# Fitting a helical minibinder to hypoxanthine phosphoribosyltransferase

An arginine stands out on one strand of this target, surrounded by charged and greasy side chains from the binder. The site stretches from there across neighboring loops to a helix. The target is hypoxanthine phosphoribosyltransferase, a purine salvage enzyme, from a Marinimicrobia bacterium.

Target sequence: MAKKLDITNITKQNLKILIDNTTIKNRVVSIANTINSNYKNKNPIILCVLNGAFIFYADLVRYLKIDFEVDFIKLSSYGSSTKSSGTVRMIKDVSANIADRHVIIVEDIIDTGLTINYLRNRMLDGQAKTVSFVTCLLKERKKYHFDFKIDCIGFKIPDKFVVGYGLDLDQRFRGLKNIYTIK

Starting minibinder, 68 residues: MSPLFKFMNAKGKKKYIVDRAEAKAEVLEDAFEAGLITKKEYFRLQYLLQVRMTKQLDKVDREEKAKQ

This is the structural model for those sequences.
């Protein structure tokens, strides 16, 4: 049955909690401890993929006990929702010199993986020593547009639209503490 | 590149660039699914296509900004 929600009329009453903030916090601490262990004395550059990852990133880095550098990157994607071969534009590249550095890329959500394929190639072309991926969410799919391992996954979720904790609907709901699906 | 490209406004130029890039991305996917290129080659070529598209879009934006 096809149901079309008018997304312009969605309110907080249409939102169902998928992952509460306490559960998110516990997982963020766990991921931070993994990074603390794996990157001790390596001074990684930790890249926030704007805009959606900004909250997850801010929470994550505040639990780190190692030296690290903050930087940001922004992409936009093009293509219809029915195409598997969409395209990506680099809007803001890294400010730092990534040559011979350990780079950790922090995403809010990985769906098909088009953006992380782009990002991995970009970091390797910049001569990064290592490139690692940390995502708050991974949508479960039969096929992804990347062929490498994601180093830390916060939560695997079903293929549903989500908002909150940095994730938006037309720039709305980013500041909500939980991750929600739309009823 | 279409010979009419230079006469388009910035919005039209950007749409043309994106549409061409999407068409090329579909050809790459078809080649990969037909076994004509490896998975490694496919992901690398997709990346390079997106770099080219980014450069073209950035040029349009720079030229439009220079008119203002």
């Amino acid at each position: 049955m096809a149901k079309k929600l008018d997304i312009t009329n969605i309110t907080k009453q249409n939102l169902k909690i998928l992952i509460d903030n306490t559960t998110i916090k516990n997982r963020v601490v766990s991921i931070a401890n993994t990074i603390n262990s794996n990157y001790k004395n390596k001074n990684p550059i930790i890249l926030c993929v704007l805009n959606g990852a900004f909250i997850f990133y801010a929470d994550l880095v505040r639990y780190l006990k190692i030296d690290f550098e903050v930087d940001f990157i922004k992409l936009s994607s093009y293509g219809s929702s029915t195409k598997s071969s969409g395209t990506v534009r680099m809007i803001k590249d890294v400010s730092a010199n990534i040559a011979d550095r350990h780079v950790i890329i922090v995403e809010d959500i990985i769906d098909t993986g088009l953006t992380i394929n782009y990002l991995r190639n970009r970091m390797l072309d910049g001569q990064a020593k290592t490139v690692s991926f940390v995502t708050c969410l991974l949508k479960e799919r039969k096929k992804y547009h990347f062929d490498f391992k994601i180093d830390c996954i916060g939560f695997k979720i079903p293929d549903k639209f989500v908002v909150g904790y940095g994730l938006d609907l037309d720039q709305r709901f980013r500041g909500l503490k939980n991750i929600y699906t739309i009823k | 590149m279409s010979p009419l490209f230079k006469f388009m406004n910035a919005k039209g130029k950007k749409k043309y660039i994106v549409d061409r890039a999407e068409a090329k991305a579909e050809v790459l996917e078809d080649a990969f699914e037909a076994g004509l290129i490896t998975k490694k080659e496919y992901f690398r070529l997709q990346y390079l296509l997106q770099v080219r598209m980014t450069k073209q879009l950035d040029k349009v934006d720079r030229e439009e900004k220079a008119k203002q």

All structures and outcomes here come from computation, and none was measured in the lab. Each candidate makes one or more swaps in the parent sequence, the best design so far, and is compared with it.

## 1. What do E26D and Y47S do together?

In binder helix 1, E26 forms a salt bridge with target K83. In helix 2, Y47 lies against target Y118, N121 and R122 and hydrogen-bonds to D125.

Result: A large predicted loss, with no reliable placement of the binder. Both side chains get shorter, so either could fall short of its partners.

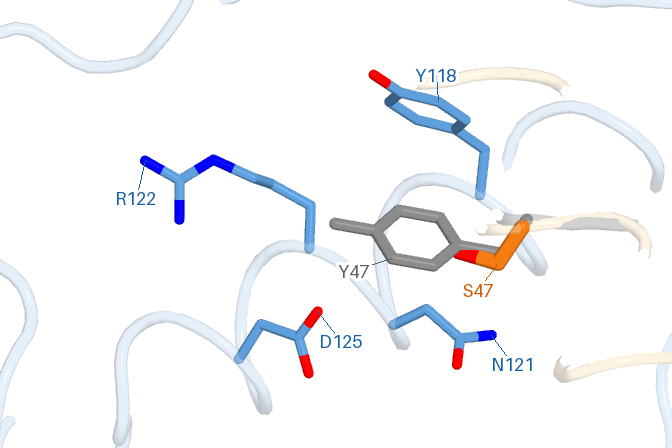
Y47S, overlaid on the parent's pose, with the old side chain gray, the new one orange, and target Y118, N121, R122 and D125 blue. The close-ups each come from a single predicted structure, whose polar contacts are dashed; the description keeps to bonds found in a majority of the models.

## 2. How do F43W and T54V fare?

Binder F43 touches target N117, H145, F146 and D147. Binder T54 meets target R89 and M90, hydrogen-bonding to the latter's backbone.

Result: This candidate ranks far lower, and its position is uncertain. Tryptophan may be too bulky, or the missing threonine hydroxyl may matter.

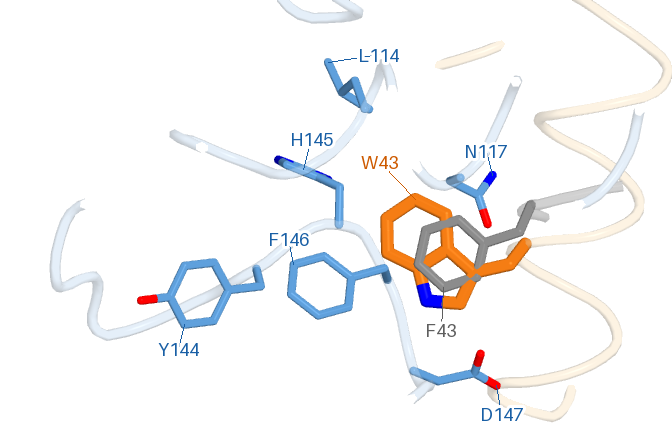
F43W beside target N117, H145, F146 and D147.

## 3. What happens with A21P and E26D?

Binder A21, in helix 1, only grazes target T87, while E26 pairs with target K83.

Result: The pair is expected to hurt badly, and no clear binding mode emerges. Proline may disrupt the helix, though E26D could also contribute.

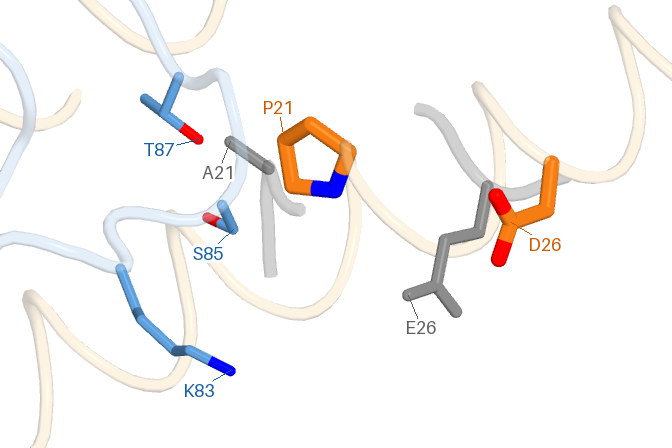
A21P and E26D near target K83, S85 and T87.

## 4. Does V18I make a difference?

Binder V18, in helix 1, rests against target Y78.

Result: The ranking is essentially unchanged, so valine stays. Isoleucine touches the same ring, and its extra carbon seems to add little.

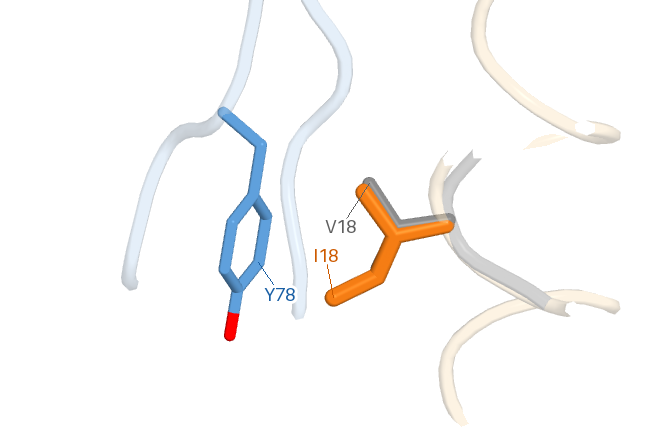
V18I next to target Y78.

## 5. What about V51I?

Binder V51, in helix 2, makes only glancing contact with target Y118.

Result: The candidate is predicted to bind far worse and cannot be placed reliably. So light a contact does not explain so large a drop.

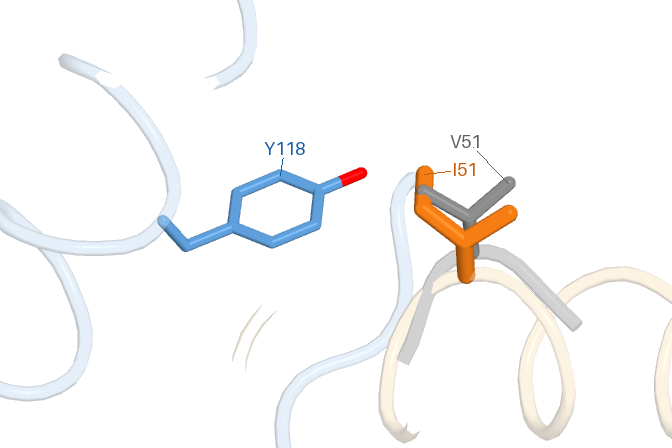
V51I next to target Y118.

## 6. How does Y47Q compare?

Glutamine replaces the binder tyrosine that lies along the target helix and hydrogen-bonds to D125.

Result: This swap alone brings a large predicted loss, leaving the binding mode unresolved. Glutamine can still form hydrogen bonds, which suggests that tyrosine's ring or reach matters.

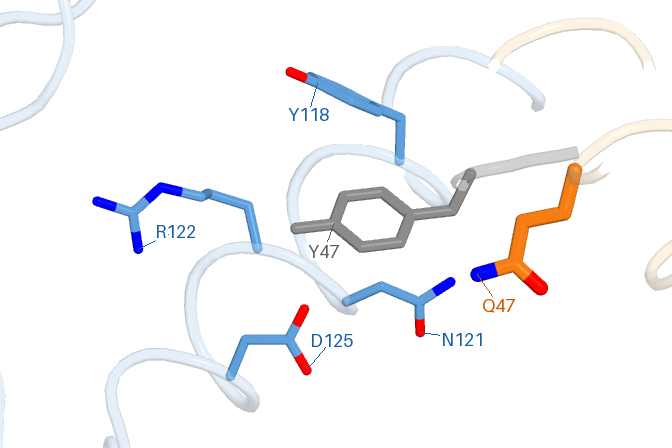
Y47Q facing target Y118, N121, R122 and D125.

## 7. What comes of Y47W with Q50H?

Binder Y47 covers the target helix around Y118. One turn along, Q50 touches target T87, V88 and Y118.

Result: The pair ranks far lower, without a dependable model of the complex. An aromatic ring alone may not suffice at 47, but Q50H clouds that reading.

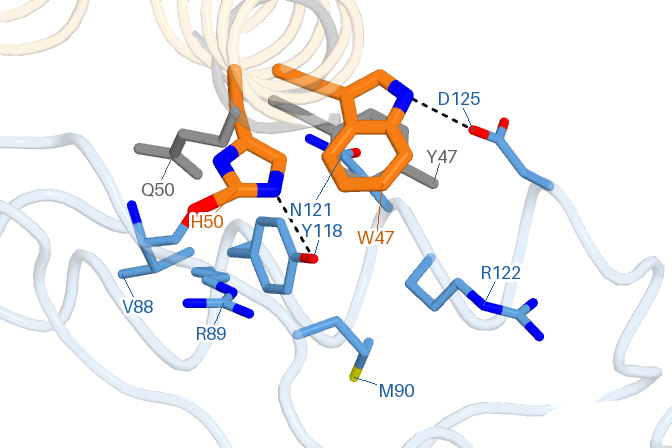
Y47W and Q50H among target V88, Y118, N121 and D125.

## 8. Where do E26N and Y47R lead?

These swaps replace the binder's partners for target K83 and D125, respectively.

Result: Predicted binding is much worse, and the binder's position is unclear. Arginine could in principle pair with D125, but that may not make up for losing the ring and the K83 salt bridge.

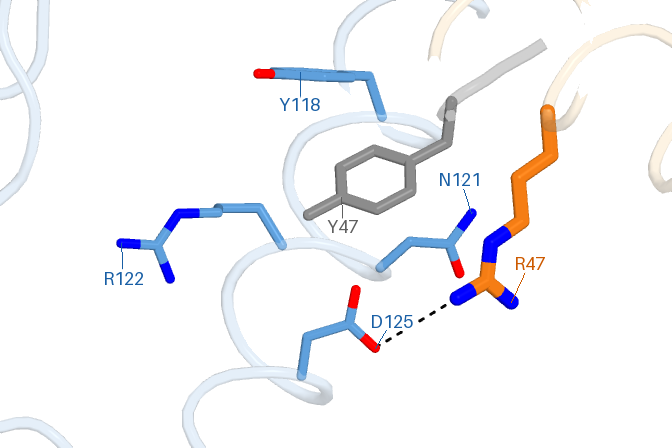
Y47R facing target Y118, N121, R122 and D125.

## 9. How do E29H, Y42W, T54N and D58L combine?

Binder E29 contacts target S84 and S85, and Y42 brushes target H145. Binder T54 hydrogen-bonds to the target's M90 backbone, while D58 forms a salt bridge with R89, the strand's arginine.

Result: The set is expected to hurt greatly, and it yields no trustworthy complex. Several polar contacts are at risk, so no single swap can be blamed.

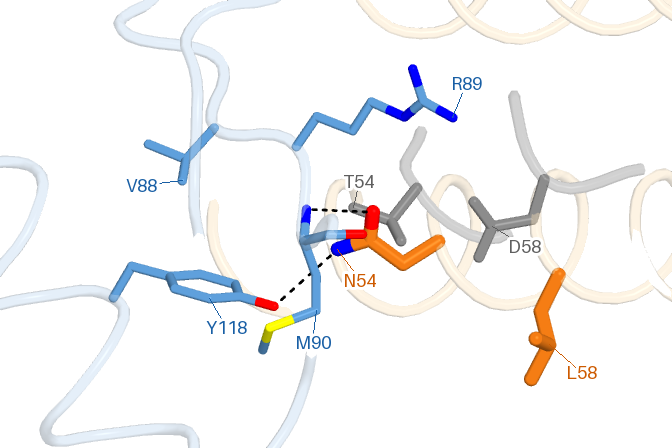
T54N and D58L near target V88, R89 and M90.

## 10. What follows from A21K, E26R, E29L and F43H?

Binder A21 sits by target T87, E26 by K83, and E29 by S84 and S85. Binder F43 nestles between target N117 and the H145 loop.

Result: A large predicted loss, with no settled placement. Repulsion from K83 or a more polar ring at 43 could contribute, but the effects cannot be separated.

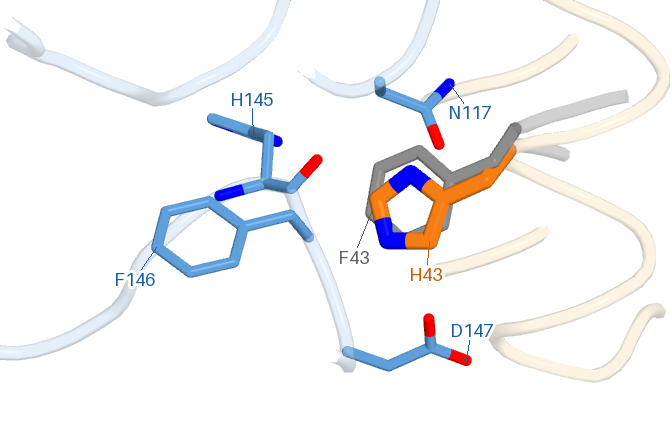
F43H beside target N117, H145, F146 and D147.

## 11. What do A25N, Y42W, F43W and D58F change?

Binder A25 touches target S85, Y42 and F43 face the target's H145 loop, and D58 pairs with target R89.

Result: This candidate ranks far lower, and its contacts cannot be read reliably. All four side chains grow and one charge disappears, so crowding and a lost salt bridge are both plausible.

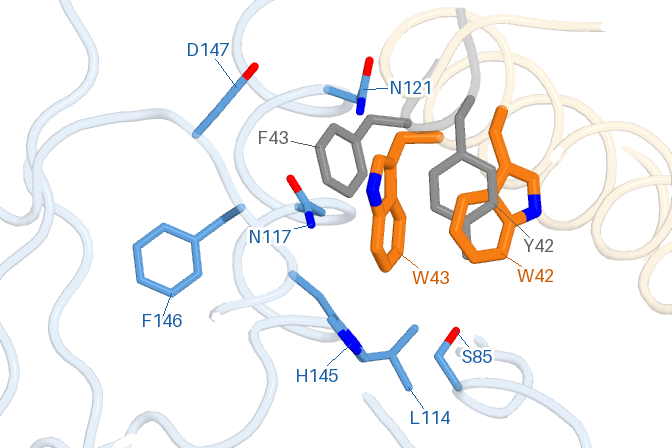
Y42W and F43W near target N117, H145, F146 and D147.

## 12. What does E22K do?

This swap reverses the charge of binder E22, a helix 1 residue that hydrogen-bonds to the backbone of target G79.

Result: A predicted gain, and E22K enters the parent sequence. Lysine also bonds to the G79 backbone and adds contact with target Y78, probably because its long carbon chain suits the ring. Elsewhere, binder Y42 settles against target H145, and Q50 loses touch with target T87.

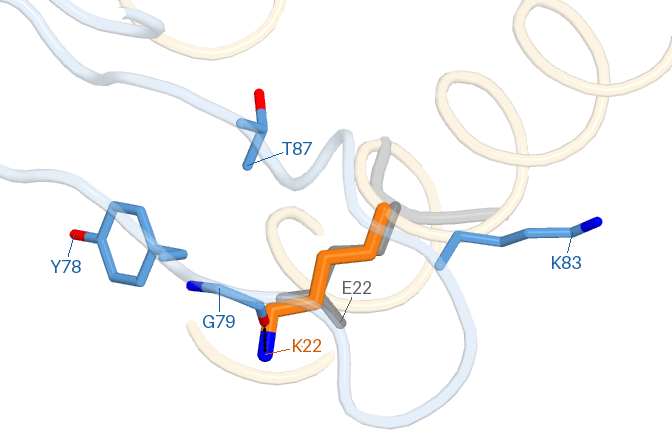
E22K near target Y78 and G79.

## 13. How do Q50M and M53Q fare?

In helix 2, binder Q50 now touches target V88 and Y118. Binder M53 lies against target Y78, T87 and R89.

Result: The candidate is predicted to bind far worse than the new parent sequence. M50 adds target L114, and Q53 hydrogen-bonds to T87 and the V88 backbone but gives up Y78 and R89. Binder Y47 fits closer to target D125, while Y42 leaves H145. The lost packing may outweigh the additions.

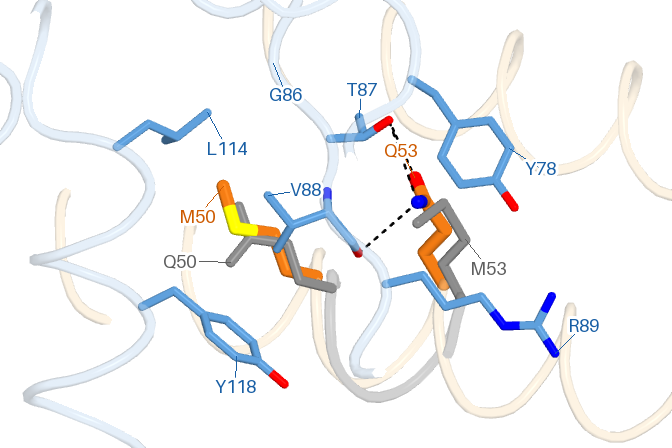
Q50M and M53Q among target Y78, T87, V88, R89, L114 and Y118.

## 14. What happens with E26G, Q46E, Q50M and M53Q?

The same pair, facing the target's T87 strand, comes with two more swaps. Binder E26 currently hydrogen-bonds to target S80 and touches K83, while Q46 in helix 2 skims target S85 and G86.

Result: The set ranks higher, and all four swaps carry forward. E46 hydrogen-bonds to target N117 and H145, M50 touches T87, V88, L114 and Y118, and Q53 bonds to T87 and the V88 backbone. G26 has no lasting contact, and three binder-to-target polar links disappear: E29 to S85, E33 to K143, and the F43 backbone to N117.

E26G, Q46E or both must account for the reversal from candidate 13. Glutamate's new hydrogen bonds are a plausible reason, but neither swap is tested alone.

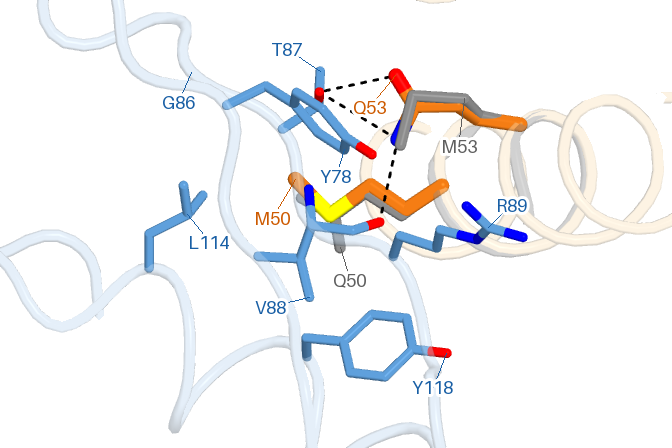
Q50M and M53Q with target T87, V88, L114 and Y118.

## 15. What is the effect of A21S and Y42H?

Binder A21 scarcely reaches target T87, and Y42 leans on target H145.

Result: The pair is expected to hurt and is dropped. Serine still only grazes T87, and H42 holds no steady contact. The E33 and F43 links return, but binder K22 loses its G79 bond, and E46 and Y47 lose packing against target H145 and D125. Poorer coverage of H145 may be part of the cost.

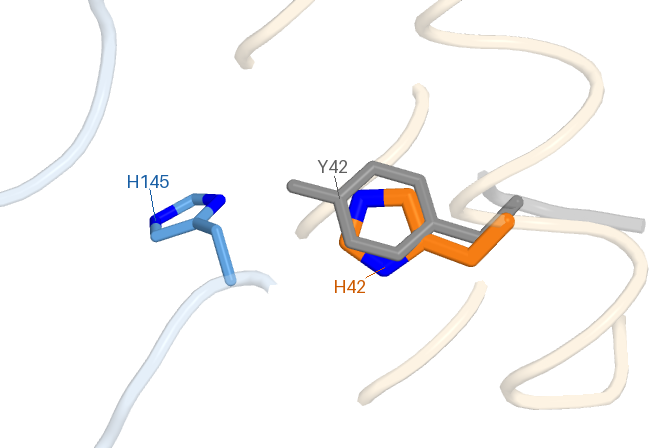
Y42H beside target H145.

## 16. How do A21T and R44G compare?

Binder A21 lies just within reach of target T87. In helix 2, R44 forms a salt bridge with target D125.

Result: This candidate is predicted to bind better, and both swaps are kept. T21 rests against T87, while G44 has no stable contact and binder M50 loses target L114. Threonine's methyl group may fill space that alanine and serine leave open, though removing the arginine could also help.

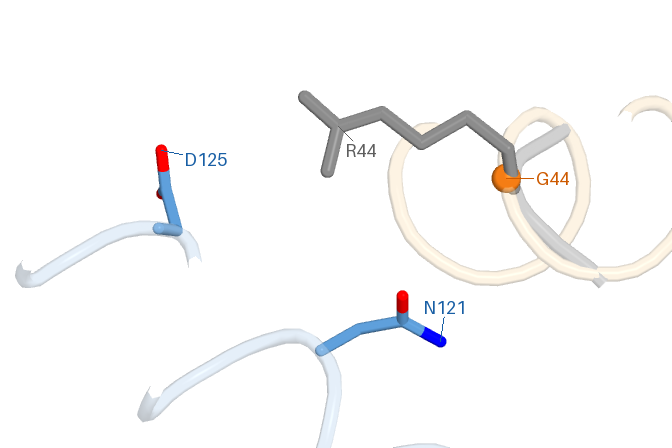
R44G near target N121 and D125.

## What this target wants

The best design is candidate 16, which ranks far higher than the start and has a confidently predicted interface. It carries A21T, E22K, E26G, R44G, Q46E, Q50M and M53Q.

Final sequence: MSPLFKFMNAKGKKKYIVDRTKAKAGVLEDAFEAGLITKKEYFGLEYLLMVRQTKQLDKVDREEKAKQ

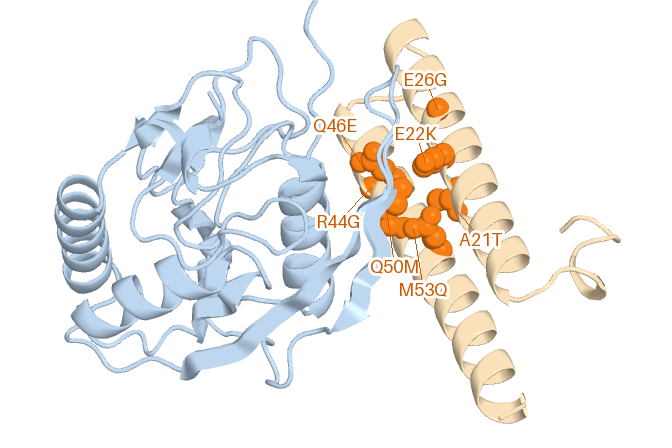
The final complex, with the target pale blue, the binder pale orange and side chains that differ from the start as orange spheres.

The predictions favor an interface carried mainly by binder helix 2. Tyrosine at 47 covers the target's Y118 helix and bonds to D125. The rings of Y42 and F43 meet the target's H145 loop, where E46 supplies a hydrogen bond. Along the target strand, M50 and L57 provide greasy contact, Q53 and T54 bond to the backbone, and the acidic D58 and D61 pair with R89. M50 and Q53 are favored only alongside G26 and E46.

On helix 1, the predictions favor lysine at 22 and valine or isoleucine at 18 against target Y78. Threonine at 21, tested together with G44, meets target T87.

The clearest swaps to avoid are Y47Q and V51I, each a large predicted loss alone. Other replacements at 47, proline at 21, and changes at 42, 43, 54 and 58 also appear in lower-ranking candidates, but always with other swaps, so the case against each is less certain.